# Antibody Fv variants against prophage P1 protein 12

The target is prophage P1 protein 12, a phage transcription regulator from Lactobacillales.

Target sequence: MTYTLRIRELRQKLGLSQSALADKSGVPQTTISAIESGTNLTYETAKKLARALGVSTDELSVEVTE

Starting Fv, with heavy (HC) and light (LC) chains each numbered sequentially: VH: EVQLLESGGRLVQPGGSLTLSCAASGFTFSKSNMSWLRQAPGKGLEWVSGILGDGGLTYYAASVKGRFTISRDNSKNTLYLQMNSLTADDTAVYYCAKGLWDDDGAEPFDYWGQGTLVTVSS VL: DIQMTQSPSTLSASVGDRVNITCRASQSVFKSLAWYQQKPGKAPKFLMYKASNLATGVPSRFSGSGSGTEFTLTISSLQPDDFATYYCQHYLQAPTTFGQGTKVEIK

Predicted complex (target, then binder):
């Protein structure tokens, strides 16, 4: 099974730009852009993004069946 | 060379409907978020509605939700606002505006059209 | 929703004066704050984003400061072209909202 990160979906649902999420989370905008394009994220980055998005870290990912 | 040109503003009766259009040129329309904003005579600016570059999500101010529908046709480089159930509180100059970034979400507006006047009066 | 409040509502000044306009947010918007200039009968003109970054073509006499809930637009030496109404906008998240405006008038 593969995982697809929901960060873009959650960010867009809140009406946040990547820049606004960067400001709110303390994660660099370039890091957010890379994560939304498929780059792995660290647990520390996941916590910062989850807090800024108002969700748990488990809610950042979706299980995808190929 | 970015240009935004609104049209369709006119006098309408309360309860009436109206569609505004905005013709866009000079940028990659499909990659830019677009918004409608308005300004009642002698008043400040109010954001009305926004739409993502691909049309995937739409956003509305509480004052217009359920009555207004934003849409876009990326093949025609055109933004639309369908306005229903109009009241006197909807009287304003309506502006089409381009989001600053090729990013999704709320953002500042770097280019604005000249505006089109909508008057709702009995 | 996040409310934006500007002060003063109207400001009378002379050419050459230093002008400060304040914008307050009802909750933190971090640095997601823009400024606009509008002259009568014209569309708003984009001045500034991220609280302090000037838009292209904006003269260096314009500057911005602040983060969180309080922001200031400063015009270091007012010029004739600067008599206008100024609006702040938060763009942290939808719905984005504007301050009520500050009109800068000739004294």
């Amino acid at each position: 099974m593969t995982y697809t990160l929901r960060i873009r979906e959650l960010r867009q649902k809140l009406g946040l730009s990547q820049s606004a999420l960067a400001d709110k989370s303390g994660v660099p905008q370039t890091t957010i852009s890379a994560i939304e394009s498929g780059t792995n994220l660290t647990y520390e980055t996941a916590k910062k993004l989850a807090r800024a998005l108002g969700v748990s870290t488990d809610e950042l990912s979706v299980e995808v069946t190929e | 060379e970015v240009q935004l040109l609104e049209s369709g503003g006119r006098l309408v009766q309360p309860g009436g409907s109206l569609t505004l259009s905005c013709a866009a040129s000079g940028f990659t329309f499909s990659k830019s978020n677009m918004s409608w904003l308005r300004q009642a005579p002698g008043k400040g600016l109010e954001w009305v509605s926004g739409i993502l570059g691909d049309g995937g999500l739409t956003y509305y101010a509480a004052s217009v939700k359920g009555r207004f529908t934003i849409s876009r046709d990326n093949s025609k480089n055109t933004l639309y606002l369908q306005m229903n159930s109009l009241t006197a509180d909807d009287t304003a100059v309506y502006y089409c505006a381009k989001g600053l970034w090729d990013d999704d979400g709320a953002e500042p507006f770097d280019y604005w059209g000249q505006g089109t006047l909508v008057t709702v009066s009995s | 929703d996040i409310q934006m409040t500007q002060s003063p509502s109207t400001l009378s000044a002379s050419v050459g004066d230093r002008v400060n306009i304040t914008c307050r947010a009802s909750q933190s918007v971090f640095k997601s704050l823009a400024w606009y200039q509008q002259k009568p009968g014209k569309a708003p003109k984009f001045l500034m984003y991220k609280a302090s970054n000037l838009a292209t073509g904006v003269p260096s006499r314009f500057s911005g400061s602040g983060s969180g809930t309080e922001f200031t637009l400063t015009i270091s030496s007012l010029q004739p072209d600067d008599f206008a109404t100024y609006y702040c906008q938060h763009y942290l998240q939808a719905p984005t909202t504007f301050g009520q405006g500050t009109k800068v008038e000739i004294k």

All structures and binding outcomes described here are computed predictions, and none has been measured.

## 1. LC Lys31Arg

The first variant exchanges one basic residue for another in CDR-L1 of the starting design, which has no reliably modelled binding mode. Relative to this parent, Lys31Arg lowers predicted affinity. The variant cannot be placed reliably either, so no contacts explain the decline. Lys31 stays.

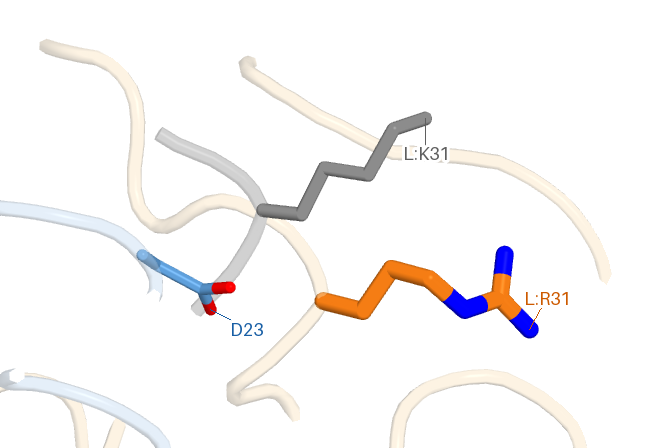
LC Lys31Arg near target Asp23, with the old side chain in gray, the new one in orange and the target in blue. Each close-up shows one of several predicted models, with close polar atoms joined by dashes; the text counts only contacts that most of the models share.

## 2. HC Leu57Ile and HC Asp102Glu

These mutations alter CDR-H2 and CDR-H3, respectively, where no contacts can yet be assigned. Together they greatly boost predicted affinity, and the variant becomes the parent. A defined complex emerges, with Ile57 against target Gln12 and Glu102 making no persistent contact. The branched isoleucine may fit this helix well, but neither mutation is tested alone.

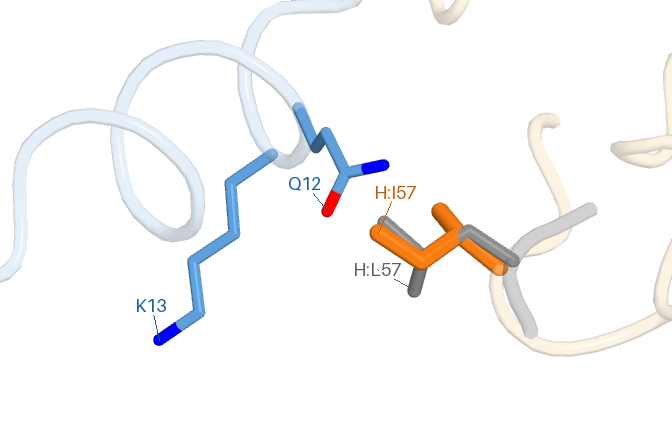
HC Leu57Ile beside target Gln12 and Lys13.

## 3. HC Ile57Leu and LC Phe30Val

HC Ile57 rests on target Gln12, while LC Phe30, in CDR-L1, lies against target Asp23 and Lys24. With leucine restored and valine introduced, predicted binding appears sharply diminished. The model no longer settles on a complex. Losing the aromatic surface, the isoleucine shape or both could be responsible, and the parent is kept.

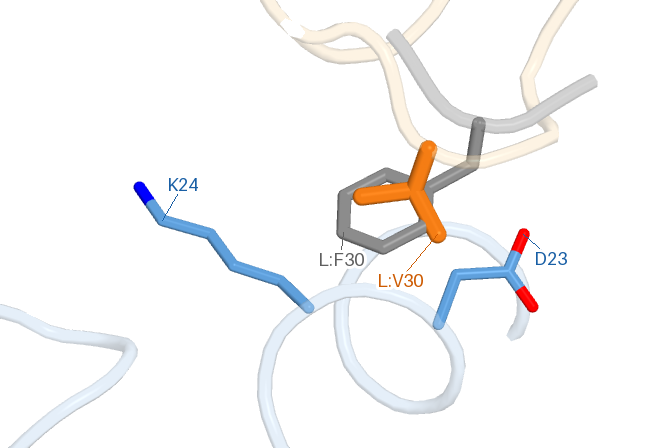
LC Phe30Val beside target Asp23 and Lys24.

## 4. LC Leu92Trp

Leu92, in CDR-L3, packs against target Ala20 and Lys24. Compared with the parent, Leu92Trp lowers predicted affinity substantially and is discarded. No dependable binding mode remains, possibly because the indole is too bulky for the space beside this helix.

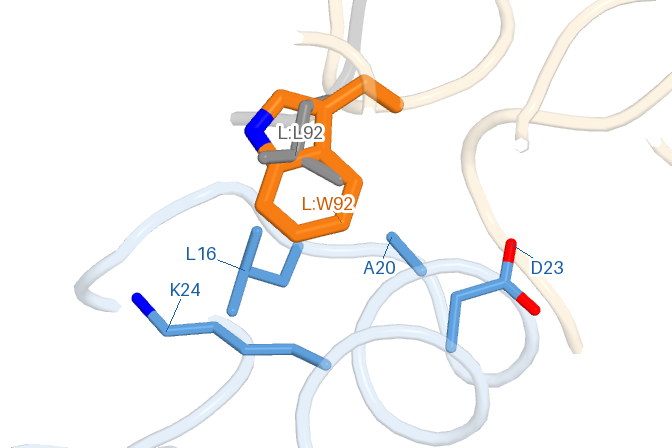
LC Leu92Trp with target Leu16, Ala20, Asp23 and Lys24.

## 5. HC Gly105Leu

Gly105, in CDR-H3, grazes the target loop formed by Gly15, Leu16 and Ser17. The Gly105Leu mutation severely compromises predicted affinity, so glycine stays. The variant's placement is uncertain. Leucine may crowd the target loop or disfavor a backbone conformation that glycine permits.

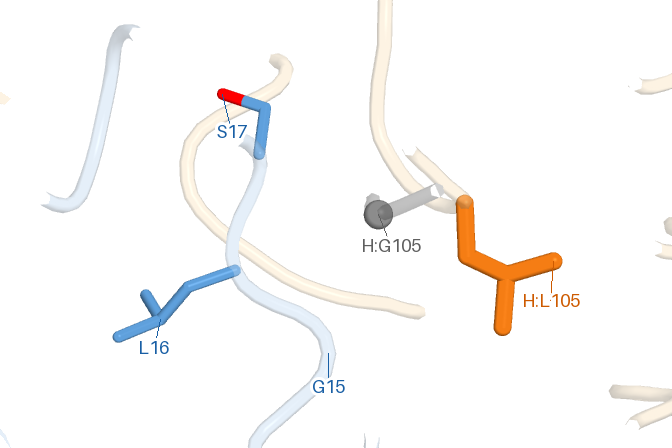
HC Gly105Leu beside target Gly15, Leu16 and Ser17.

## 6. HC Tyr59Asn and LC Gln93Leu

HC Tyr59, in CDR-H2, hydrogen-bonds to the target Gln12 backbone and packs against Gly15. LC Gln93, in CDR-L3, contacts target Leu16. In the presence of both mutations, modelled binding appears much weaker, and neither is kept. No convincing complex forms. Asparagine probably lacks the reach and flat surface of tyrosine, although the LC change may also contribute.

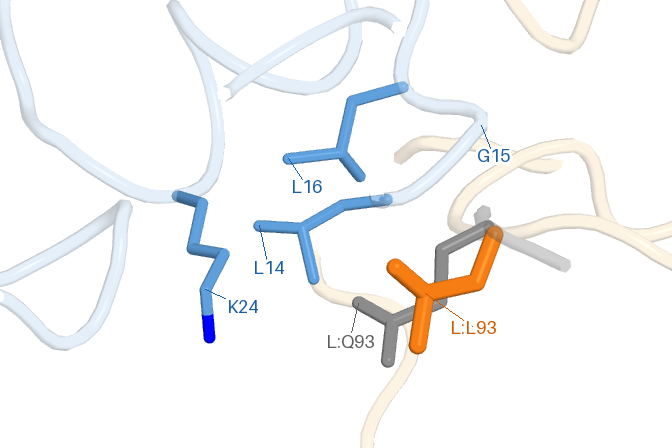
LC Gln93Leu with target Leu14, Gly15, Leu16 and Lys24.

## 7. HC Gly105Thr

Threonine replaces the glycine that skims target Gly15, Leu16 and Ser17. Against the parent, Gly105Thr lowers predicted affinity steeply and is dropped. The binding mode is again unresolved. Since a smaller, polar residue fares poorly as leucine does, the position probably needs the compactness or backbone freedom of glycine.

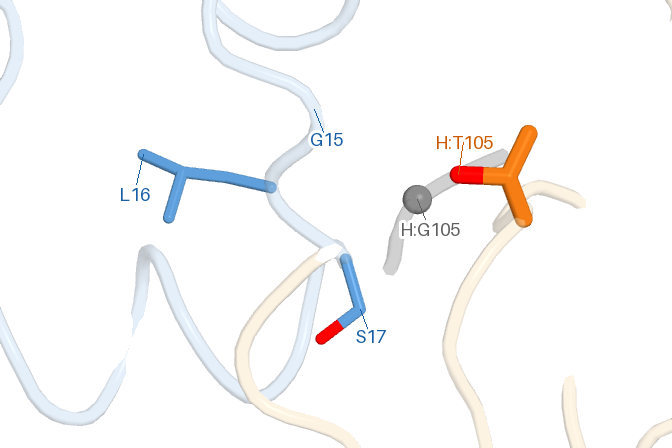
HC Gly105Thr beside target Gly15, Leu16 and Ser17.

## 8. LC Ala94Met

Ala94, in CDR-L3, forms a backbone-to-backbone hydrogen bond with target Leu14. The Ala94Met mutation boosts predicted affinity and is carried forward. Met94 preserves that bond and adds packing against target Gly15, whose lack of a side chain likely leaves room for the flexible methionine. The gain comes even though HC Asp104 loses a salt bridge with target Arg8 and a backbone hydrogen bond to Arg11.

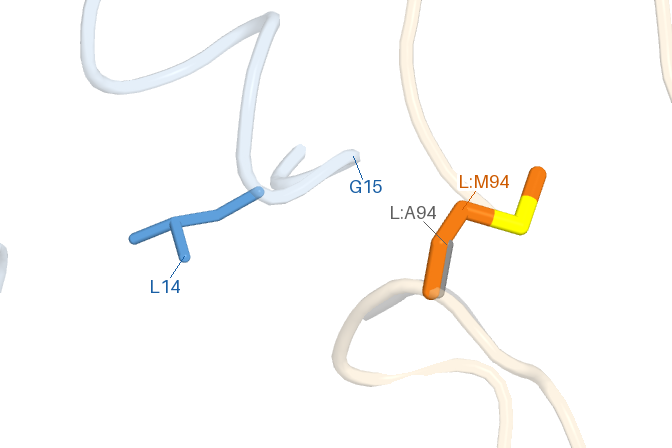
LC Ala94Met beside target Leu14 and Gly15.

## 9. LC Ser32Tyr

Ser32, in CDR-L1, has no lasting contact with the target. With tyrosine in its place, predicted binding appears greatly enhanced, and this variant becomes the parent. Tyr32 packs against target Ala20 and Asp23 and hydrogen-bonds to Asp23 and to the backbone of Ser19 and Ala20. The ring apparently spans a gap that serine cannot, outweighing the loss of LC Leu92 packing on Ala20.

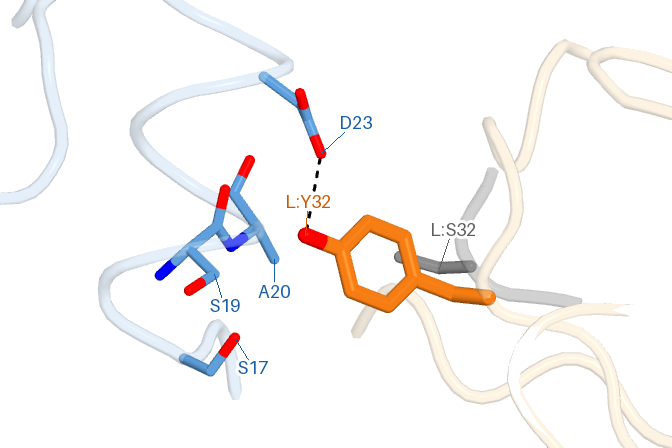
LC Ser32Tyr with target Ser17, Ser19, Ala20 and Asp23.

## 10. HC Gly105Ser and LC Tyr32Ile

HC Gly105 lightly touches target residues 15 to 17, and LC Tyr32 packs and hydrogen-bonds along the helix bearing target Ser19, Ala20 and Asp23. The pair lowers predicted affinity far below that of the parent and is not retained. No reliable complex remains. Both changes are plausible causes, since isoleucine has no ring or side-chain hydrogen-bond donor and serine displaces a sensitive glycine.

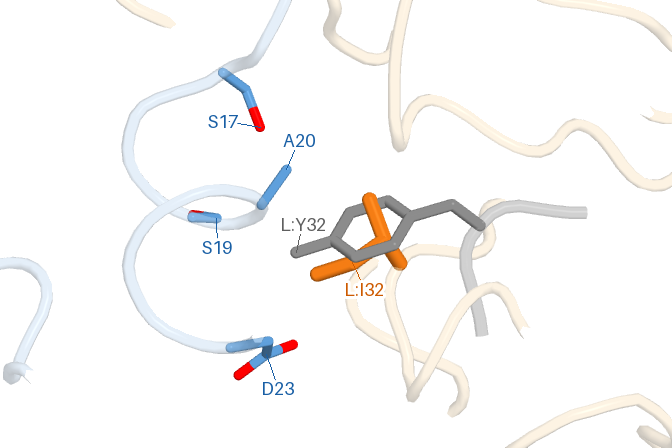
LC Tyr32Ile with target Ser17, Ser19, Ala20 and Asp23.

## 11. LC Leu92Arg

In the current parent, Leu92 only brushes target Gly15, Leu16, Ala20 and Lys24. The Leu92Arg mutation strongly compromises predicted affinity, so leucine remains. Arg92 brings a positive charge close to target Lys24, and LC Gln93 loses its hydrogen bond to that lysine. Repulsion is a likely cause, and the tryptophan result suggests that size may also matter.

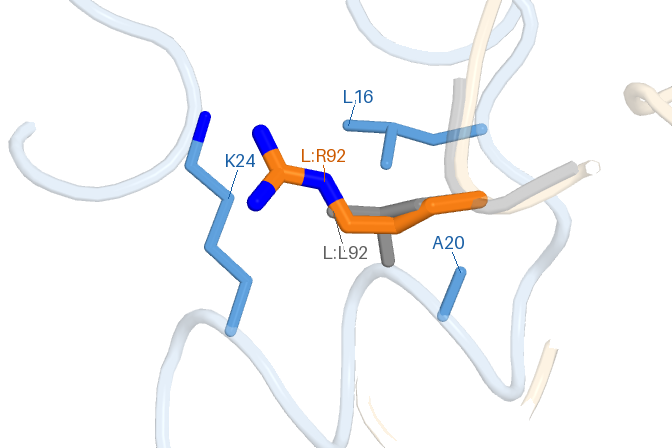
LC Leu92Arg with target Leu16, Ala20 and Lys24.

## 12. LC Tyr32Trp

Tyr32 packs against target Ala20 and Asp23, with hydrogen bonds to Asp23 and the Ser19 and Ala20 backbone. In the presence of Tyr32Trp, predicted binding appears essentially unaffected, and the parent stands. Trp32 gives up the backbone bonds but keeps the bond to Asp23 and packs against all three residues. LC Leu92 also gains packing on target Leu16, Ala20 and Lys24. The added packing may offset the lost bonds.

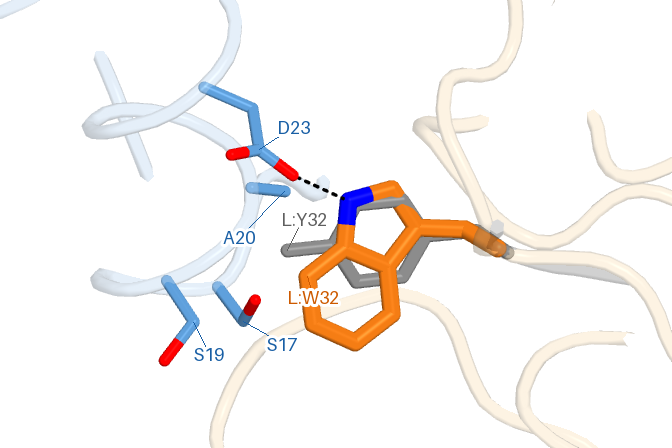
LC Tyr32Trp with target Ser17, Ser19, Ala20 and Asp23.

## 13. HC Asp104Gly and LC Phe30Ile

HC Asp104, in CDR-H3, forms a salt bridge with target Arg11 and both hydrogen-bonds to and packs against Gln12. LC Phe30 covers target Asp23 and Lys24. With the parent as the baseline, these mutations lower predicted affinity considerably and are discarded. Gly104 makes only glancing contacts, Ile30 packs against Asp23 alone, and LC Gln93 loses its bond to Lys24. Both ends of the site lose interactions, so the cost cannot be assigned to one mutation.

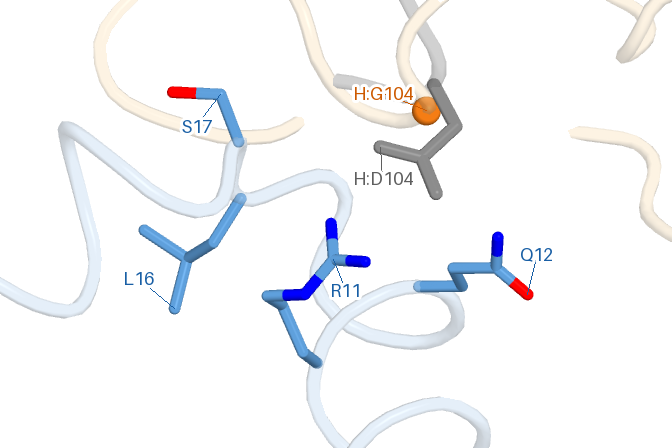
HC Asp104Gly with target Arg11, Gln12, Leu16 and Ser17.

## 14. HC Asp104Trp

Here the aspartate that engages target Arg11 and Gln12 is replaced on its own. The Asp104Trp mutation heavily compromises predicted affinity and is not adopted. Trp104 merely grazes target Ser17. Aromatic bulk seems a poor substitute for a short carboxylate at this charged, polar patch.

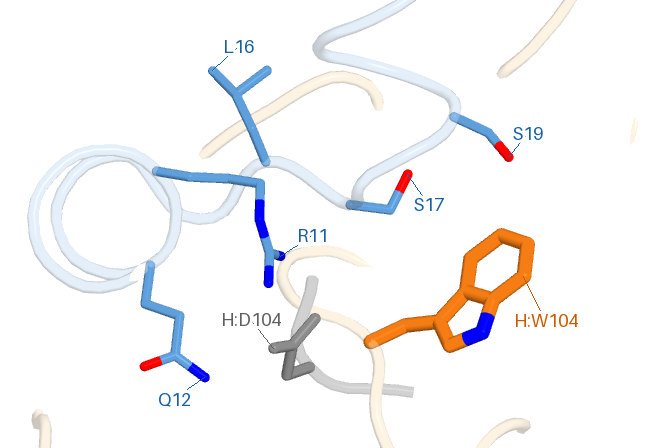
HC Asp104Trp with target Arg11, Gln12, Leu16, Ser17 and Ser19.

## 15. HC Asp104Thr and LC Gln93Ile

HC Asp104 pairs with target Arg11 and Gln12, while LC Gln93 contacts target Leu16 and hydrogen-bonds to Lys24. With both mutations present, predicted binding appears diminished, and the parent is retained. Thr104 hydrogen-bonds to Arg11 and packs against Gln12, but lacks the salt bridge and the Gln12 bond. Ile93 packs against Leu14 and Leu16 without bonding to Lys24. The surviving Arg11 contact may explain why the decline is milder than in the other position 104 variants, though the LC change confounds the comparison.

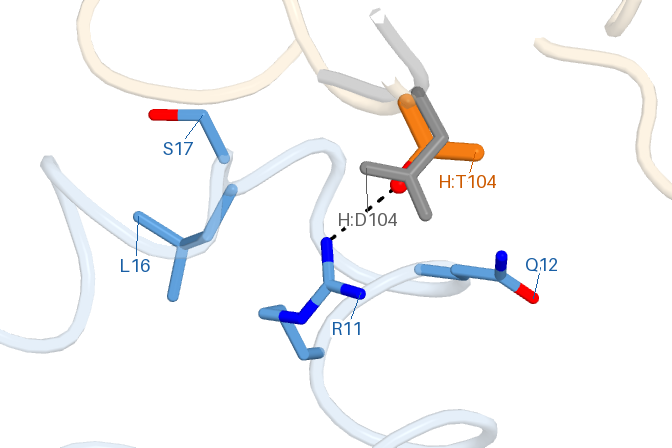
HC Asp104Thr with target Arg11, Gln12, Leu16 and Ser17.

## Final design and target preferences

The best design is variant 9, carrying HC Leu57Ile, HC Asp102Glu, LC Ser32Tyr and LC Ala94Met. Its interface is confidently modelled, and its predicted binding far exceeds that of the starting Fv.

Final sequence: VH: EVQLLESGGRLVQPGGSLTLSCAASGFTFSKSNMSWLRQAPGKGLEWVSGILGDGGITYYAASVKGRFTISRDNSKNTLYLQMNSLTADDTAVYYCAKGLWEDDGAEPFDYWGQGTLVTVSS VL: DIQMTQSPSTLSASVGDRVNITCRASQSVFKYLAWYQQKPGKAPKFLMYKASNLATGVPSRFSGSGSGTEFTLTISSLQPDDFATYYCQHYLQMPTTFGQGTKVEIK

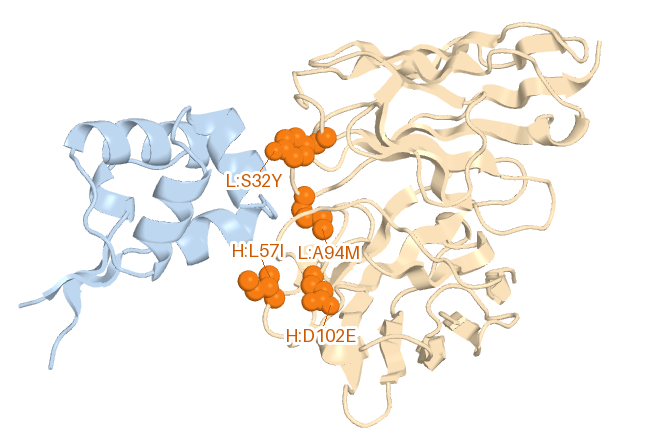
The complete final complex, with the target in pale blue, the binder in pale orange and side chains differing from the start as orange spheres.

The site comprises two helical stretches and the loop between them. At target Arg11 and Gln12, the predictions favor a short acidic side chain at HC 104, with HC Ile57 and Tyr59 packing alongside. At the loop, they favor close approach: glycine at HC 105, backbone hydrogen bonds from HC Ala106 to target Gly15 and from LC Met94 to target Leu14, and methionine covering Gly15.

Along target Ser19 to Lys24, they favor an aromatic hydrogen-bond donor at LC 32, either tyrosine or tryptophan. LC Phe30 and Gln93 complete this face, although they, like HC Ile57 and Tyr59, are changed only in pairs. The predictions disfavor adding a side chain at HC 105, removing the charge at HC 104, and placing a bulky or positive residue at LC 92 near target Lys24.